Designing an antibody Fv against a HicB family antitoxin

A helical tryptophan near the target's N terminus is the landmark of this site, and both chains of the starting antibody meet around it. The target is a type II toxin-antitoxin system HicB family antitoxin from Mycobacteriaceae. Every structure and binding outcome described here is computed, not measured.

Target sequence: MKPEWKASEYSYHIRWSAAERGYVASVAEFPALKSPPKPTPHAAFDALTASVVARLRQLDEDGQPRPEALAQAG

Starting Fv: VH: QITLKESGPTLVKPTQTLTLTCTFSGFSDIFGIRPASWIRQPPGKALEWLALIIGGKVYDNNPSLKSRLTVTKDTSKNQVVLTMTNMDPVDTATYYCARIVFRGRLHYWGQGTLVTVSS VL: DIQMTQSPSSLSTSVGDRVTITCRASQGIDNDLAWYQQKPGKAPKLLIYEAKNLPSGVASRFSGSGSGTDFTFTISSLQPEDVATYFCQQFFDLELTFGQGTKLEIK

Binder residues carry HC (heavy chain) or LC (light chain), and unprefixed residues belong to the target. Numbering runs sequentially along each chain, not by an antibody scheme. Initially, HC P35, HC L52, HC I54, LC L94 and LC L96 surround the tryptophan, W5, while framework residues HC K73 and HC T75 reach D46 and H42 on another helix. Each mutant is made from the template, the best design so far.

1. HC R103F and HC L106G alter CDR-H3, where the arginine rests on M1 and the leucine on G74. The pair leaves predicted binding essentially unchanged, and the template stays. HC F103 now meets E9 and A69, while the glycine has no steady partner. LC D32 gains a hydrogen bond to the M1 backbone, but LC E50 approaches the like-charged E9, so gains and losses may cancel.

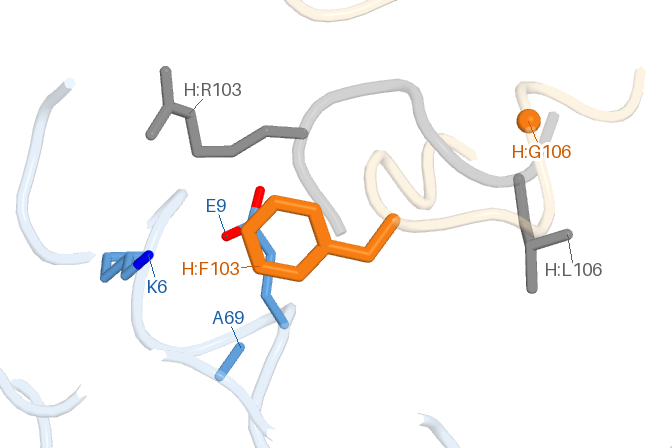
HC R103F and HC L106G near K6, E9 and A69, with the old binder laid onto the new pose, old side chains gray, new ones orange and target residues blue. Only one of the repeated predictions is pictured each time, with dashes for its possible hydrogen bonds; the discussion ignores those that don't recur across predictions.

2. HC P35Q and HC I54E replace a CDR-H1 proline touching W5 and S8 and a CDR-H2 isoleucine touching E4 and W5. Note that they are expected to weaken the complex greatly. No reliable binding mode emerges. Polar groups beside the tryptophan, or a carboxylate beside E4, could be responsible.

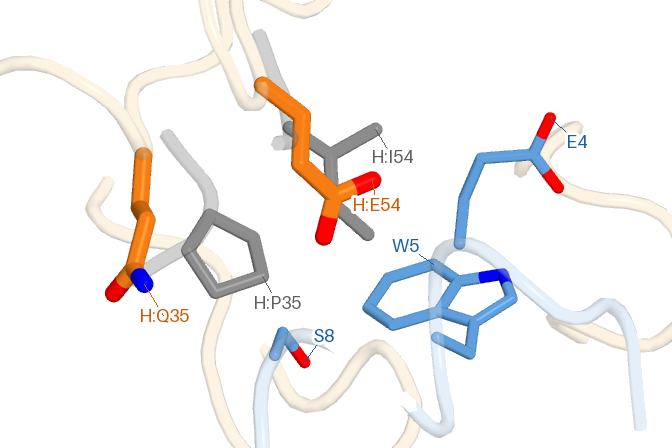
HC P35Q and HC I54E, laid onto the template's pose near E4, W5 and S8.

3. LC F91I changes a CDR-L3 residue that makes a backbone hydrogen bond to W5. Set against the template, this mutant's predicted binding is about the same, and it is not kept. The isoleucine only grazes M1 and W5. New hydrogen bonds from HC R103 to E9 and LC D32 to M1 may offset losses that include the salt bridge between HC K73 and D46.

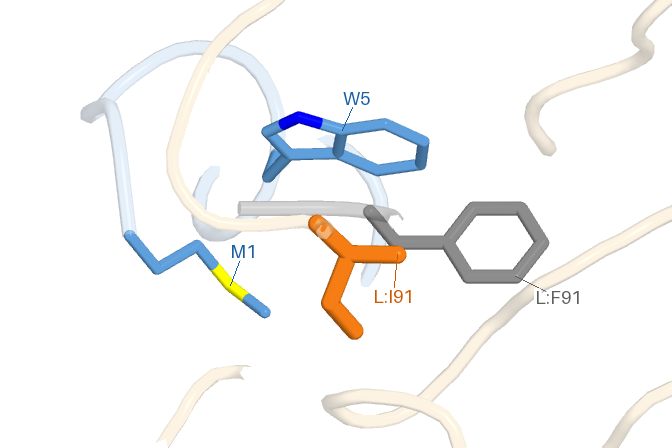
LC F91I beside M1 and W5.

4. HC G56I adds a branched side chain where CDR-H2 just brushes D46. Versus the template, modelled binding is weaker. The pose is uncertain, but the loop may need glycine's small size or backbone freedom.

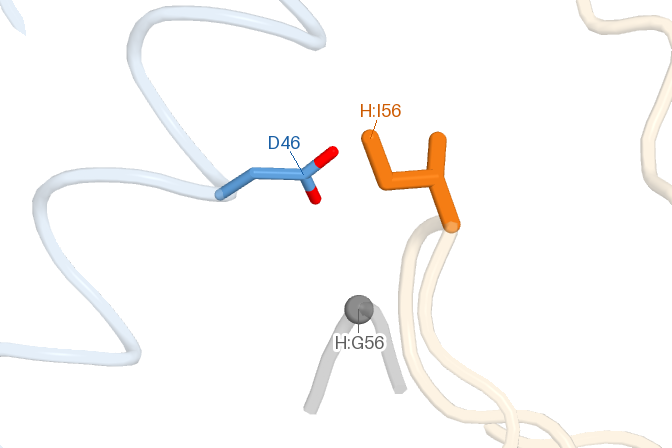
HC G56I, laid onto the template's pose near D46.

5. HC R34Y, HC P35G, HC F102R and LC L94Y come together. In the template, the arginine hydrogen-bonds to the S8 and Y10 backbone, the proline touches W5 and S8, the phenylalanine meets E9 and A73, and the leucine covers K2, E4 and W5. The set weakens predicted binding. With no dependable pose, the loss cannot be assigned to any one change.

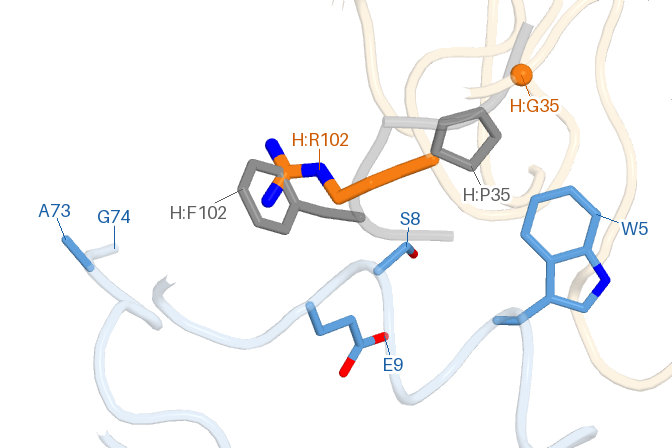
HC F102R and HC P35G with W5, S8, E9, A73 and G74.

6. HC Y59N shrinks a CDR-H2 tyrosine in slight contact with E4. Note that this is expected to weaken the complex. The mutant has no clear placement, and so faint a contact hardly explains the result; perhaps the ring supports neighbouring loops.

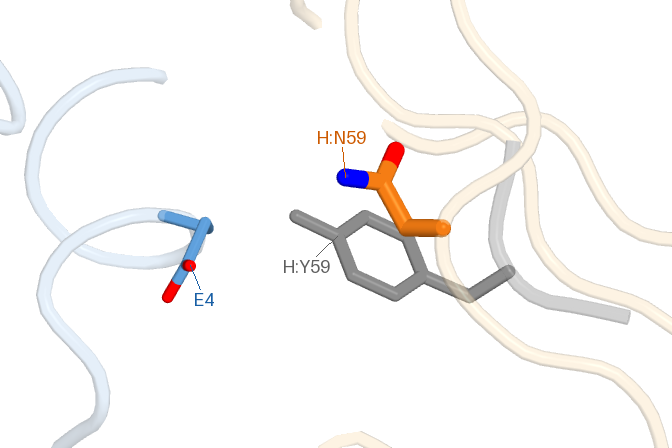
HC Y59N beside E4.

7. HC G55T and LC L94Y replace a glycine skimming T49 and the leucine lying against K2, E4 and W5. Compared with the template, the mutant's computed binding is inferior. Its pose is unresolved. Both changes add bulk, so either could crowd the interface.

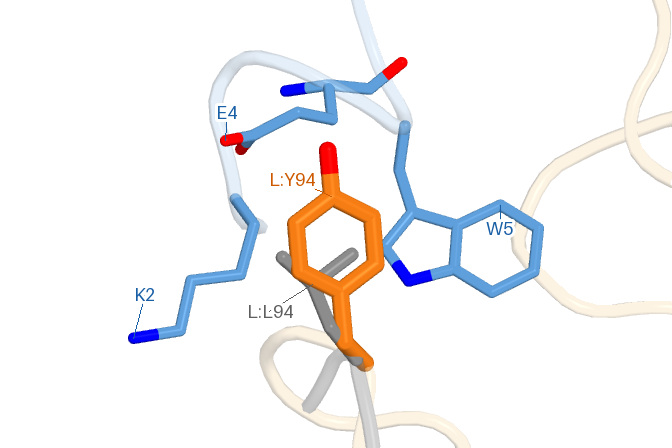
LC L94Y, laid onto the template's pose near K2, E4 and W5.

8. HC G32A, at a CDR-H1 position without steady target contact, joins LC F91I, at the position backbone-bonded to W5. Against the template, predicted binding is stronger, and both changes are carried forward. The alanine lightly touches H42 and F45, LC I91 keeps the bond, and HC P35 leaves S8. Since LC F91I alone made little difference, the alanine probably helps, alone or in combination, perhaps by steadying its loop.

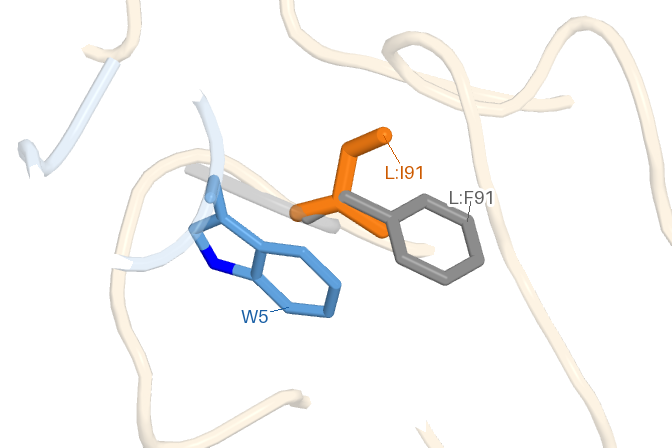
LC F91I beside W5.

9. LC F92K replaces a CDR-L3 ring at the fringe of M1, K2 and W5. The change weakens predicted binding. The lysine grazes only K2, and HC I54 loses W5 and S8, although HC P35 regains S8. A positive charge beside K2 is plausibly unfavorable.

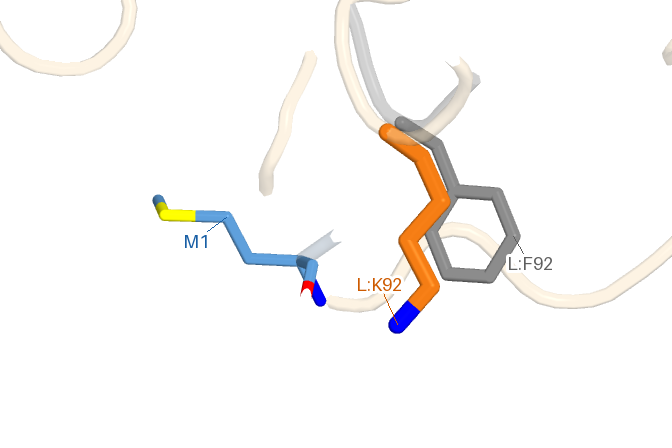
LC F92K beside M1.

10. HC R34Y, HC I54W, HC R105T and LC D93E span both chains. The old residues respectively bond to the S8 and Y10 backbone, pack against E4, W5 and S8, bond to the Q72 backbone, and make a backbone hydrogen bond to W5. Note that the set is expected to weaken the complex severely. No trustworthy pose results; lost arginine hydrogen bonds and crowding by the new tryptophan are both candidates.

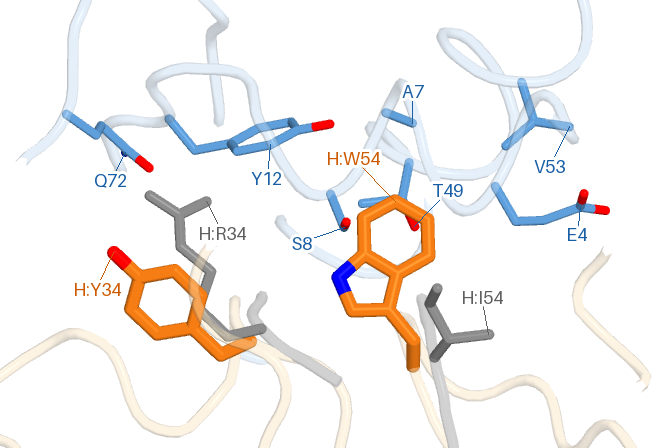
HC I54W and HC R34Y amid target residues including E4, S8, Y12 and T49.

11. HC I54T puts a smaller, polar side chain in place of the isoleucine against E4, W5 and S8. Set beside the template, the mutant's predicted binding is far inferior. It cannot be placed with confidence. This single change isolates the position, suggesting a need for a hydrophobic group of about isoleucine's size, consistent with the glutamate and tryptophan mutants.

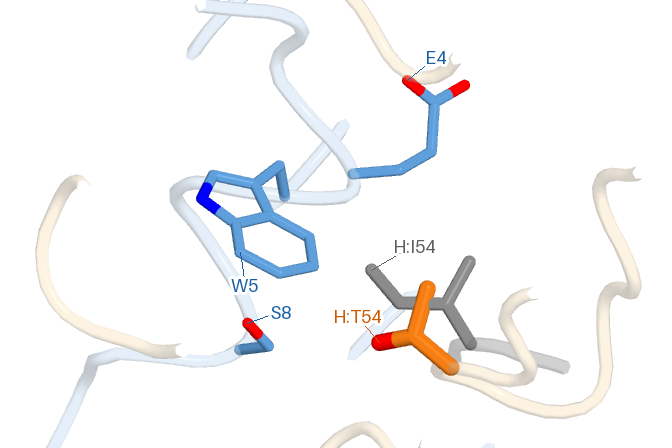
HC I54T with E4, W5 and S8.

12. HC R105Y and LC F92K replace the arginine bonded to the Q72 backbone and the ring bordering M1, K2 and W5. Versus the template, computed binding is weaker. The tyrosine finds no lasting partner, the lysine skims K2 and W5, and HC I54 loses S8. New heavy-chain packing on E4 and W5 apparently fails to compensate. LC F92K alone was unfavorable, so the tyrosine's share is unclear.

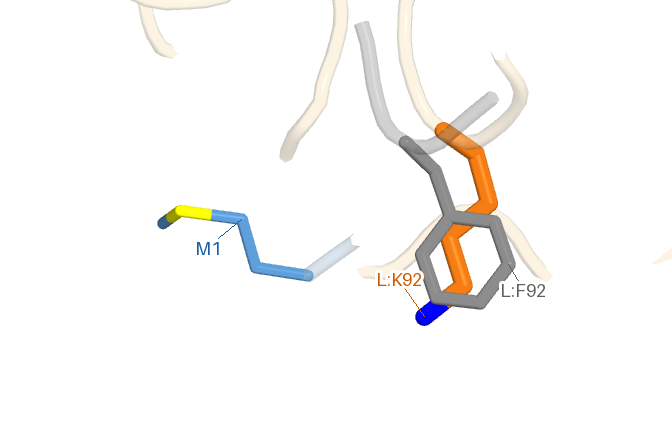
LC F92K near M1.

13. LC L96Y enlarges a CDR-L3 leucine that sits against W5. The change weakens modelled binding. No convincing pose is found, possibly because the pocket around W5 lacks room for another ring.

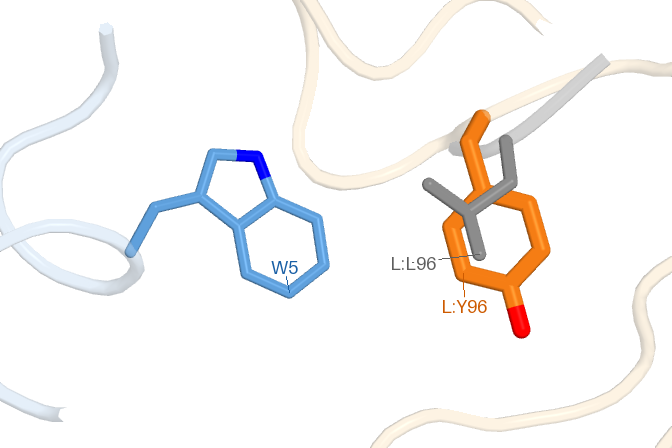
LC L96Y beside W5.

14. HC F31Y, HC P35Y, HC V58I and HC F102R touch all three heavy-chain CDRs. In this template, HC F31 and HC V58 lack steady target contacts, HC P35 meets W5, and HC F102 meets E9 and Q72. Note that the set is expected to strengthen the complex, and it becomes the template. The pose shifts: HC Y31 lies against F45, HC Y35 against S8 and HC R102 against E9, while HC I58 remains unengaged. HC I33 releases Y12 and F45, and HC R34 trades its S8 bond for contacts with F45 and a salt bridge to D46. This rearrangement may explain the gain, but no single change can claim it.

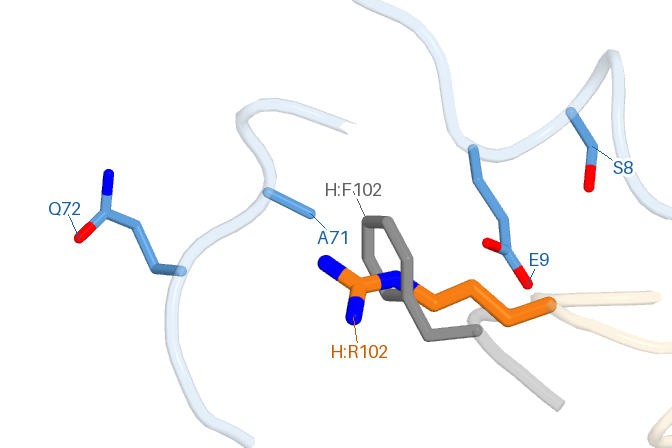
HC F102R with S8, E9, A71 and Q72.

15. HC R34Y and HC R103I remove two arginines. The first now packs against F45, hydrogen-bonds to its backbone and to T49, and pairs with D46; the second touches M1. Held against the template, the mutant's predicted binding is much poorer. No firm pose emerges. Tyrosine cannot supply the salt bridge, a likely cost, though the other change may contribute.

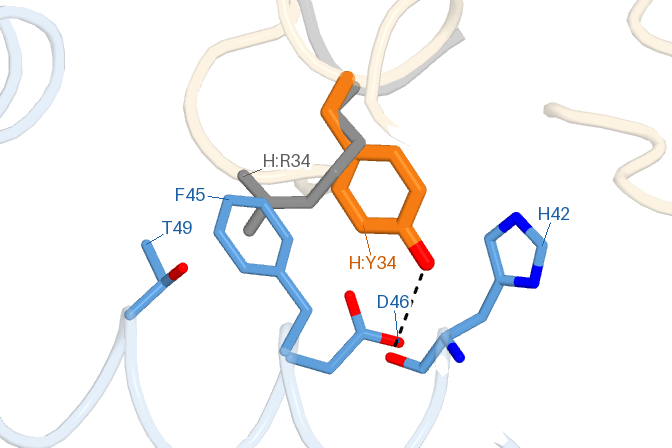
HC R34Y with H42, F45, D46 and T49.

16. LC P55Q changes a CDR-L2 proline with no steady target contact. Versus the template, predicted binding is far stronger, and the change is carried forward. The glutamine also makes no steady contact, while HC Y31 gains packing against I14. An indirect effect on loop or domain positioning is possible, but the contacts do not explain so large a gain.

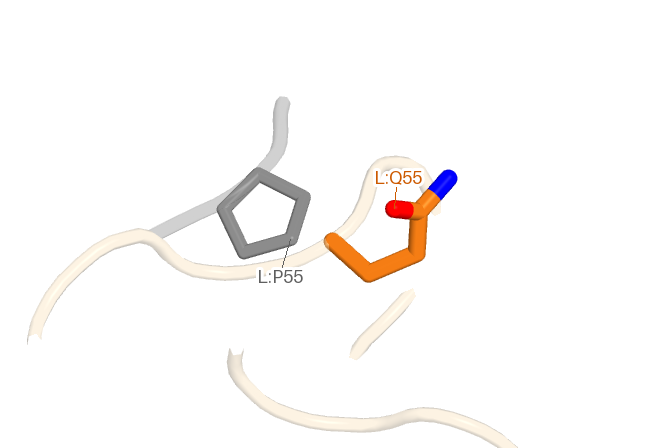
LC P55Q, with no target residue near enough to draw.

17. HC R34Y, HC Y35I, LC F92Y and LC L96P replace, respectively, the arginine engaging H42, F45, D46 and T49, the tyrosine on S8, the ring brushing K2 and W5, and the leucine now just grazing W5. The set sharply weakens predicted binding. HC Y34 meets S8, F45 and T49, HC I35 keeps S8, LC Y92 engages M1 and the K2 backbone, and LC P96 meets W5. Despite further new CDR-H1 contacts, the arginine's polar bonds disappear, HC Y31 loses P41 and H42, and HC I100 loses W5. These losses probably outweigh the additions.

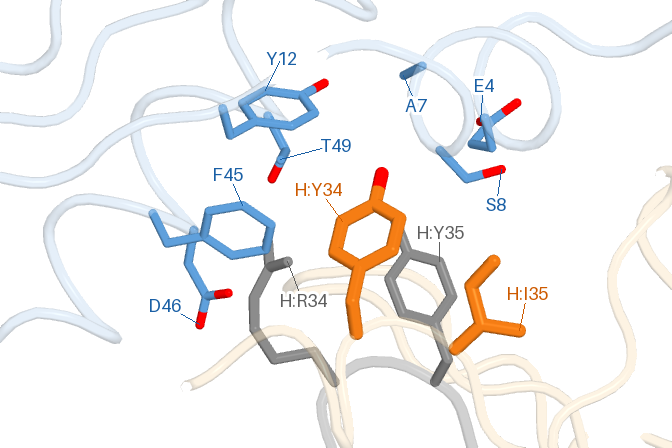
HC R34Y and HC Y35I amid target residues including S8, F45, D46 and T49.

18. HC R102K and LC I91L exchange an arginine lightly touching E9 and Q72 and an isoleucine backbone-bonded to W5. Set against the template, the mutant's computed binding is far inferior. The lysine skims S8 and A71, the leucine retains the bond, and HC Y31 loses I14. These modest differences do not readily explain the drop, or show which change causes it.

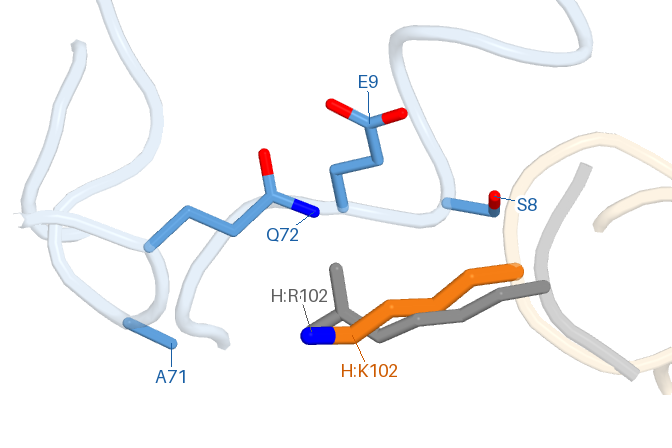
HC R102K with S8, E9, A71 and Q72.

The best design overall is mutant 16, with a confidently modelled interface and far better predicted binding than the start. It carries HC F31Y, HC G32A, HC P35Y, HC V58I, HC F102R, LC P55Q and LC F91I.

Final Fv: VH: QITLKESGPTLVKPTQTLTLTCTFSGFSDIYAIRYASWIRQPPGKALEWLALIIGGKIYDNNPSLKSRLTVTKDTSKNQVVLTMTNMDPVDTATYYCARIVRRGRLHYWGQGTLVTVSS VL: DIQMTQSPSSLSTSVGDRVTITCRASQGIDNDLAWYQQKPGKAPKLLIYEAKNLQSGVASRFSGSGSGTDFTFTISSLQPEDVATYFCQQIFDLELTFGQGTKLEIK

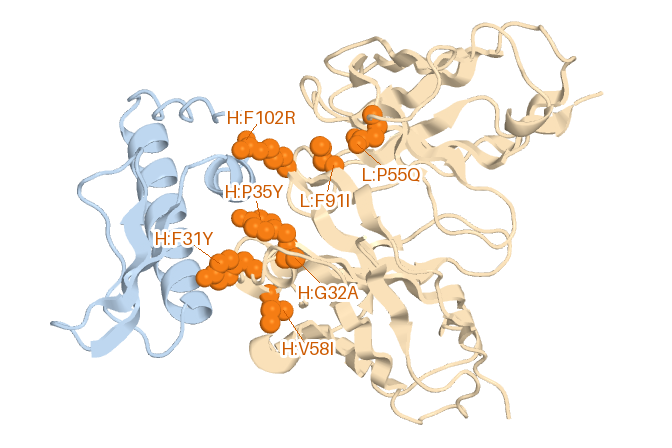
The final complex, with the target pale blue, the binder pale orange and side chains that differ from the start as orange spheres.

The predictions favor a binder that holds two patches. Around W5, they favor aliphatic side chains at HC I54, HC I100 and LC L94, with backbone hydrogen bonds from LC I91 and LC D93. Nearby, HC Y35 covers S8 and HC R103 pairs with E9. At the other helix, they favor an aromatic HC Y31 against P41, H42, F45 and the adjoining I14, and positive charges at HC R34 and HC K73 facing D46. They also prefer glutamine at LC 55 and probably alanine at HC 32, despite little or no direct contact.

Single changes argue against a small polar residue at HC 54 or HC 59, added bulk at HC 56 or LC 96, and lysine at LC 92. Tyrosine at HC 34 or LC 94 appears only in mutants with weaker predicted binding, though always alongside other changes. Even conservative swaps, when made together at HC 102 and LC 91, are predicted to be costly.